Q: The target is sporulation protein cse60: MLYTFFGDIMKVKVIDEGHEKDLEESINNFIKENNIDIIDIKFNSSCSIYGEEQIYCFSALIMYESNNKE

The starting minibinder is: SPEWRERMRALIDGLPPDSPARNMLVMVYFFHQEEAEMEALIEVLEPARGGGELRFLEALNEAVQQLPDTPEMARIKRMLARQVEAARRAQ

Backbone model:
């Protein structure tokens, strides 16, 4: 079965957090609070250095389909 | 959280849920989180808000051409071109 990002069944969500544990919690909350089937989750992290400051961003791309029955 | 990420999130959240424009912007953002290039993209996209699905897709398609072609971005660019074509046929 060929799957596409924009078929009638696939949806995407991006979540950003400043800490890895916060990202984990946000992903779990999204799954718990919605009636969805996860197709894939991709992770990314970045660090921006601005002078002496380091700013981290932990991101997730959630690819899913909605279970809108019942 | 840097201001440019908040502006990007506002653009995404302002697009209709599950719309092709929203999905494509999410993909572009996730796979190229580089401040300078995303800020330039935001500057182009913010004026396109409220112009409808096709207008936003066209603006996004033009803006992504300046992004480097990683394997993921090249696929996203091809998908975006197809979404633009599909939206044009629906008009």
């Amino acid at each position: 079965m060929l799957y596409t990002f924009f078929g009638d069944i696939m949806k995407v969500k991006v979540i950003d957090e400043g800490h890895e544990k916060d990202l984990e919690e946000s992903i779990n909350n999204f799954i718990k609070e919605n009636n969805i089937d996860i197709i894939d989750i991709k992770f990314n992290s970045s660090c921006s250095i601005y002078g002496e400051e380091q700013i981290y961003c932990f991101s997730a791309l959630i690819m899913y389909e909605s279970n809108n029955k019942e | 959280s840097p201001e440019w990420r908040e502006r990007m999130r506002a653009l995404i959240d302002g697009l209709p849920p599950d719309s092709p424009a929203r999905n494509m912007l999410v993909m572009v953002y996730f796979f190229h989180q580089e401040e300078a290039e995303m800020e330039a993209l935001i500057e182009v996209l913010e004026p396109a808000r409220g112009g409808g699905e096709l207008r936003f897709l066209e603006a996004l398609n033009e803006a992504v051409q300046q992004l480097p072609d990683t394997p993921e971005m090249a696929r996203i660019k091809r998908m975006l071109a197809r979404q633009v074509e599909a939206a044009r046929r629906a008009q």

A: All structures and binding effects here are computed predictions, not measurements.

Q: The binder's loop residue Asp18 forms a salt bridge with target Lys11. Does D18Q help or hurt?

A: It hurts predicted binding, and no reliable pose emerges. Neutral glutamine probably cannot replace the charge pairing.

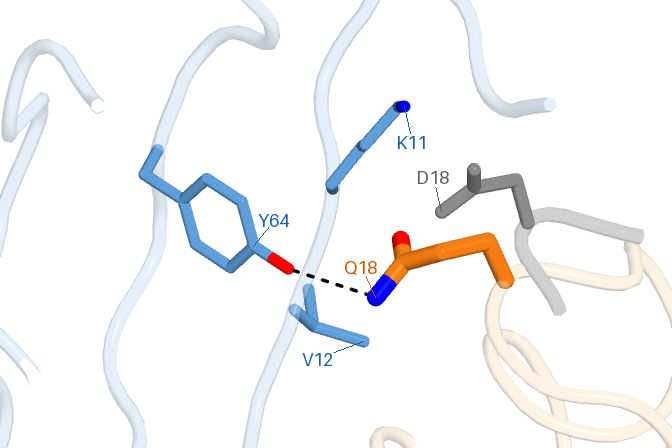
D18Q near target Lys11, Val12 and Tyr64, with the old side chain gray, the new orange and target residues blue. In every panel, a dashed line is a polar contact in that particular model; the description keeps to bonds found in a majority of the models.

Q: Phe30, in binder helix 2, rests against target Lys42, Phe43, Asn44, Ser59, Ala60 and Leu61. Is the F30P design tighter or looser than its parent, the best design so far?

A: Far looser, by prediction, with no clear placement. Proline removes a broad aromatic contact and probably distorts the helix.

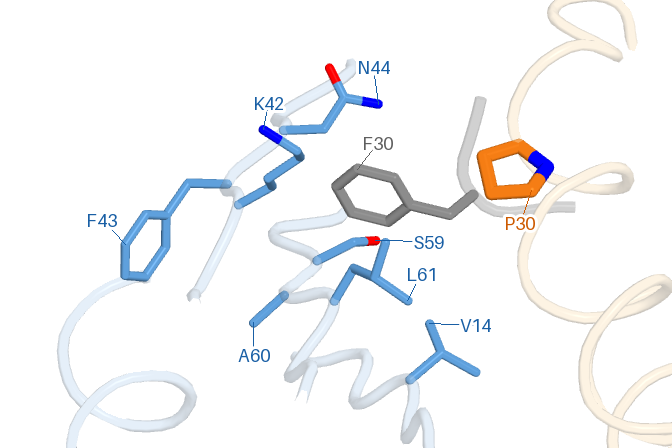
F30P overlaid on the parent's pose, near target Lys42, Phe43 and Leu61.

Q: In that helix, Met24 touches target Phe6, and Phe31 touches target Lys42 and Leu61. How do M24R and F31N affect the bound state?

A: The modelled complex is greatly destabilised and its geometry uncertain. Both substitutions trade hydrophobic packing for polar groups, so either could be responsible.

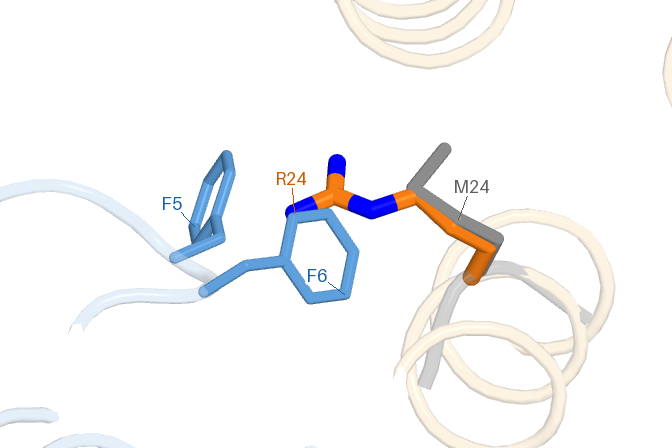
M24R overlaid on the parent's pose, beside target Phe5 and Phe6.

Q: Met79, in binder helix 5, lies against target Phe5 and Phe6. What's the likely effect of M79E?

A: A predicted gain in binding, making this the parent. Glu79 still touches both rings, and binder Met27 now reaches Phe6 too. That added packing may help, though the contacts don't explain a preference for glutamate.

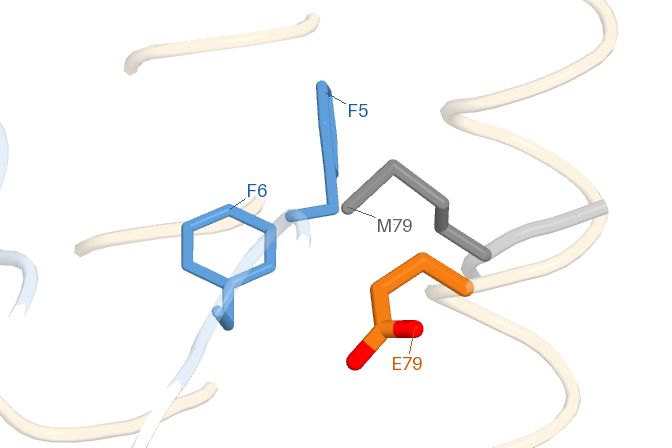
M79E beside target Phe5 and Phe6.

Q: In helix 2, Asn23 contacts target Phe6 and Val12, while Met27 contacts target Phe5, Phe6 and Leu61. Does N23I with M27A raise, lower or preserve binding?

A: It sharply lowers predicted binding, leaving no dependable pose. Alanine may be too short to cover this hydrophobic patch, but the pair cannot separate the causes.

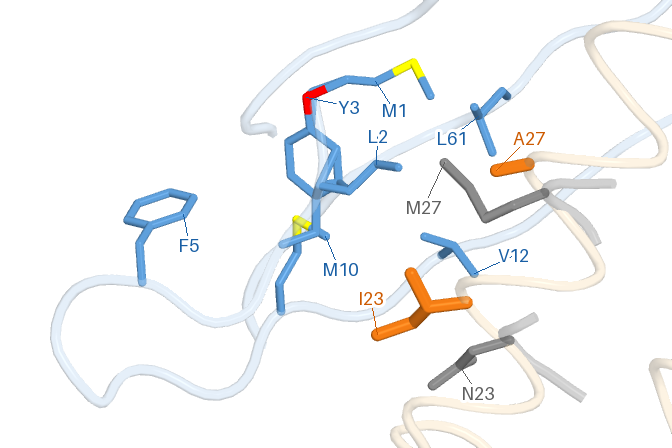
N23I and M27A near target Phe5, Met10, Val12 and Leu61.

Q: Ile76, in helix 5, only grazes target Phe5. Does I76Y help or hurt?

A: It hurts badly in the prediction, although tyrosine packs against target Phe5 and Phe6. The contacts don't explain this; perhaps the ring crowds the binder's own helices.

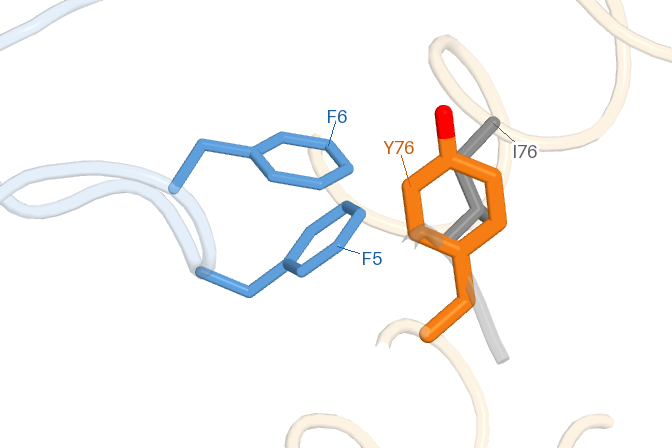
I76Y beside target Phe5 and Phe6.

Q: Arg5, in helix 1, hydrogen-bonds to target Ser46 and touches Cys57. Binder Asn23 meets target Phe6 and Val12. Is a design with R5S and N23M tighter or looser?

A: Much looser, as computed, and its pose is unresolved. Serine probably lacks arginine's reach, though methionine may also contribute.

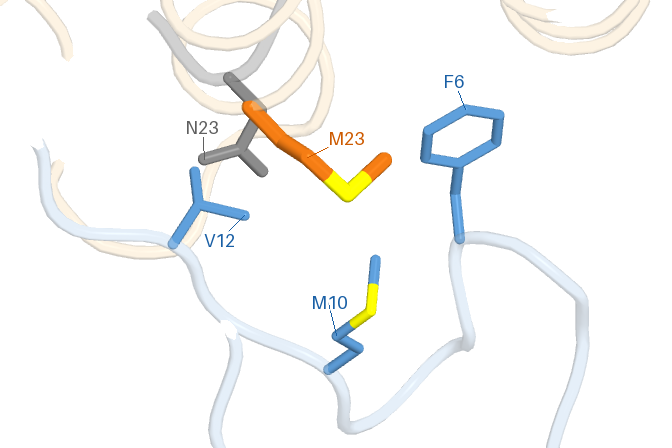
N23M near target Phe6, Met10 and Val12.

Q: Arg9, in helix 1, forms a salt bridge with target Asp16. Val26, in helix 2, sits against target Val12 and Val14. How do R9Q and V26A affect the bound state?

A: It is predicted to be stabilised, and both carry forward. Gln9 hydrogen-bonds to Asp16 and the Val14 backbone, while Ala26 only skims the valines. Binder Asp13 gains a salt bridge to target Lys13, Asn23 a hydrogen bond to the target's Met10 backbone, and Phe30 contact with Val14. Smaller side chains may let the helices settle against this strand, but neither substitution is tested alone.

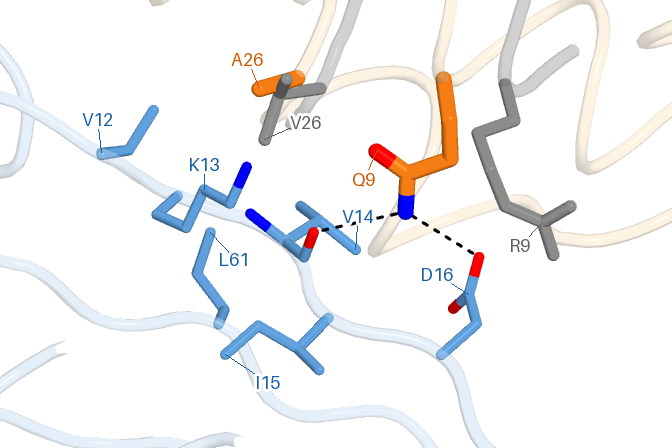
R9Q and V26A near target Val12, Val14 and Asp16.

Q: Binder Asn23 now hydrogen-bonds to the target backbone at Met10 and Val12, also packing against Val12. What's the likely effect of N23I alone?

A: No real change is predicted, so the parent stays. Isoleucine touches target Phe6, Met10 and Val12, perhaps offsetting the lost hydrogen bonds and a lost salt bridge from binder Asp18. This points to M27A in the earlier pair, although the parent differs.

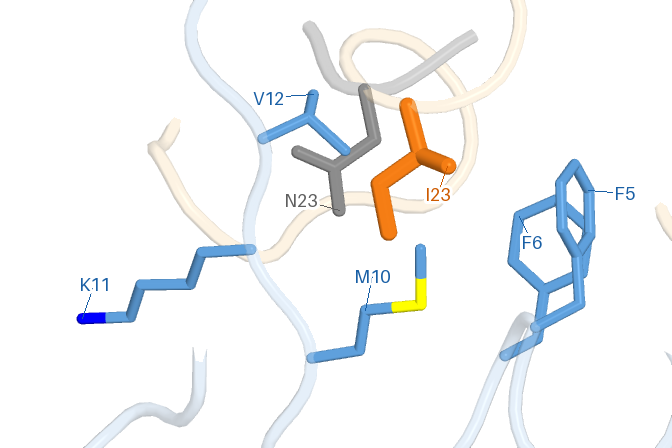
N23I near target Phe6, Met10 and Val12.

Q: Pro2, in the binder's opening loop, brushes target Tyr50, and Arg5 engages target Ser46 and Cys57. Does P2A with R5Y raise, lower or preserve binding?

A: It lowers computed binding greatly, with no trustworthy pose. Both designs replacing Arg5 fare poorly, suggesting it matters, though neither isolates it.

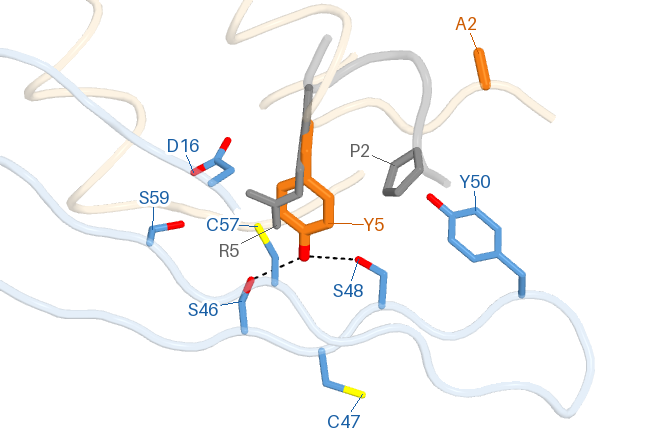
P2A and R5Y near target Ser46, Tyr50 and Cys57.

Q: Binder Phe31 lies against target Lys42 and Leu61. Does F31W help or hurt?

A: Neither, by prediction, so Phe31 stays. Tryptophan keeps the Lys42 contact but loses Leu61; its extra bulk apparently adds nothing.

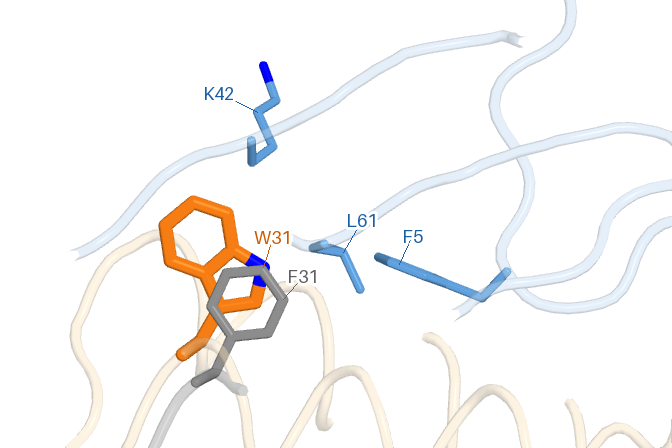
F31W near target Phe5, Lys42 and Leu61.

Q: Binder Pro2 hardly reaches target Tyr50. Is the P2Q design tighter or looser?

A: Tighter in the model, and it becomes the parent. Gln2 hydrogen-bonds to target Ser48 and Tyr50 and touches Ile55. Its flexible amide seems to suit these hydroxyls, outweighing the loss of binder Asp13's salt bridge.

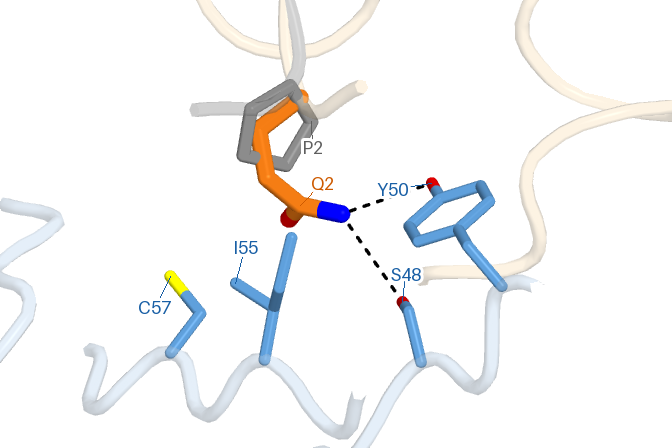
P2Q near target Ser48, Tyr50 and Ile55.

Q: Gln33, in a binder loop, hydrogen-bonds to target Ser59. How does Q33S affect the bound state?

A: Its predicted stability is about the same, so Gln33 stays. Serine makes no lasting contact, but binder Asp13 regains target Lys13 and binder Glu35 hydrogen-bonds to target Ser48, possibly compensating.

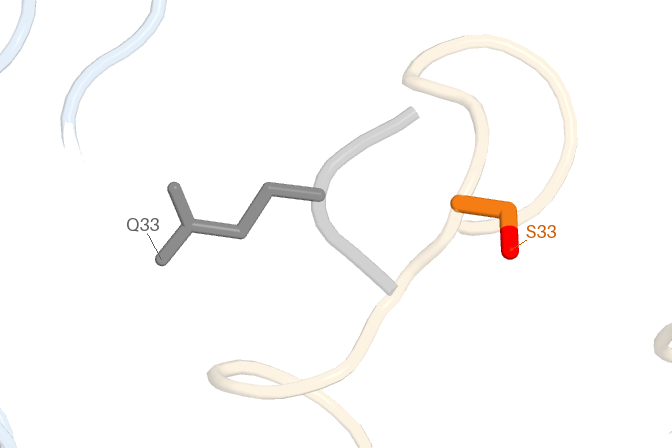
Q33S, with the parent overlaid on the new pose.

Q: Glu35, in helix 3, hydrogen-bonds to target Tyr50, and Gln83, in helix 5, touches target Phe6. What's the likely effect of E35R with Q83M?

A: A loss in binding is expected. Met83 keeps the Phe6 contact, but Arg35 scarcely meets Tyr50, and binder Ser1 and Gln2 lose their hydrogen bonds to it. Disrupting that network is a plausible cause, though the substitutions aren't separated.

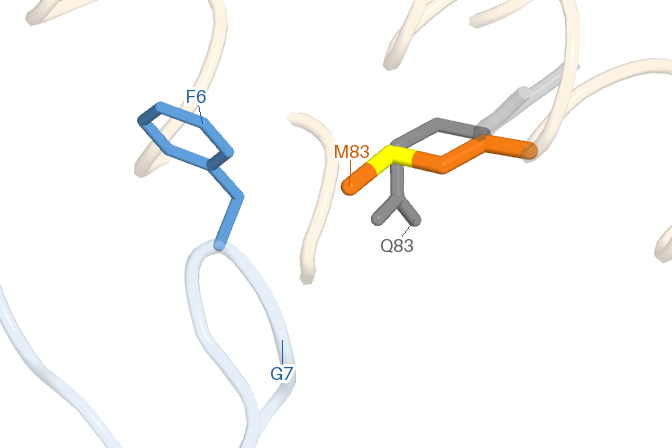
Q83M beside target Phe6 and Gly7.

Q: Tyr29, in helix 2, packs against target Val14 and Asp16 and hydrogen-bonds to Asp16. Does Y29F raise, lower or preserve binding?

A: It lowers predicted binding steeply. Phenylalanine retains only Val14, and a new salt bridge from binder Arg5 to Asp16 doesn't compensate. Since only the hydroxyl is removed, its hydrogen bond is probably important.

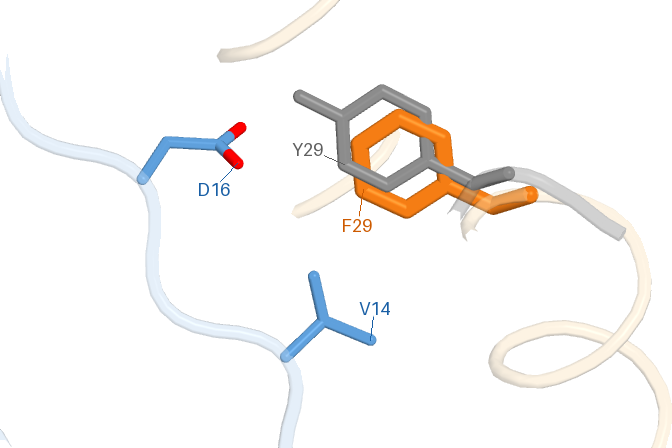
Y29F beside target Val14 and Asp16.

Q: Binder Gln2 contacts target Ser48, Tyr50 and Ile55, while Gln9 bonds to target Val14 and Asp16. Do the reversions Q2P and Q9R help or hurt?

A: They hurt greatly in the prediction. Pro2 has no stable contact, and binder Ser1 and Phe30 lose target Tyr50 and Val14, respectively. Binder Arg9 and Asp13 form salt bridges with target Asp16 and Lys13, but these apparently cannot replace the glutamines' hydrogen bonds.

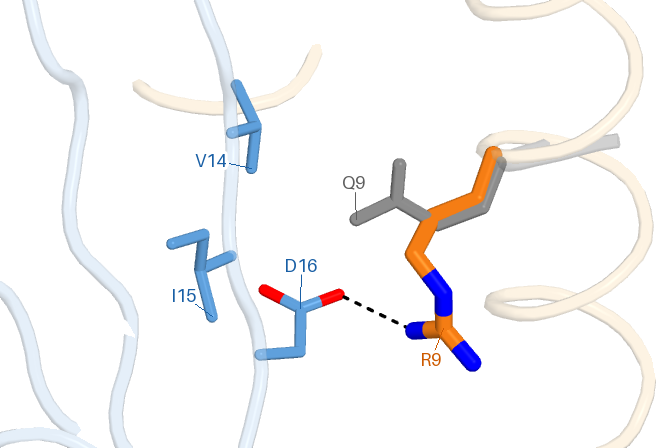
Q9R near target Val14, Ile15 and Asp16.

Q: Which design is best overall?

A: The one carrying P2Q, R9Q, V26A and M79E, predicted to bind far better than the start, with a confidently modelled interface: SQEWRERMQALIDGLPPDSPARNMLAMVYFFHQEEAEMEALIEVLEPARGGGELRFLEALNEAVQQLPDTPEMARIKRELARQVEAARRAQ

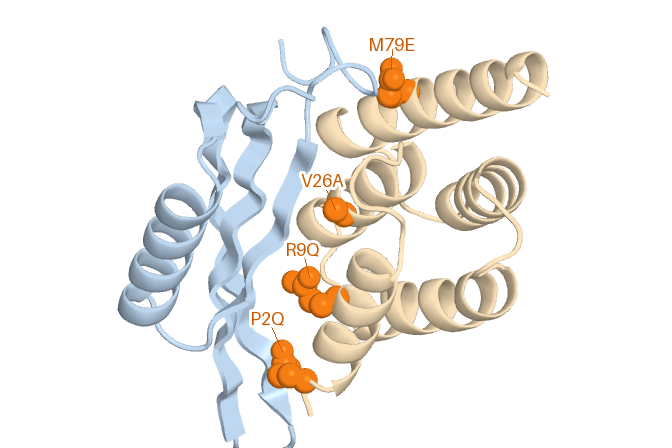
The final complex, with the target pale blue, the binder pale orange and substituted side chains as orange spheres.

Q: What does this target want from a binder?

A: The predictions favor aromatic rings against its strands: Phe30 for broad packing, and Tyr29 with its hydroxyl on target Asp16. Large hydrophobic residues at binder positions 27 and 31 and arginine at 5 also appear useful, though that evidence comes from paired substitutions.

Around this core, they favor hydrogen bonding: Gln2 and Glu35 at target Tyr50, and Gln9, alongside a small residue at 26, at target Val14 and Asp16. Binder position 18 prefers aspartate facing target Lys11, and 79 prefers glutamate to methionine. Positions 23, 31 and 33 tolerate some change.

They disfavor proline at 30, tyrosine at 76, and stripping helix 2 of its large hydrophobic side chains. An extra contact or salt bridge does not by itself improve predicted binding.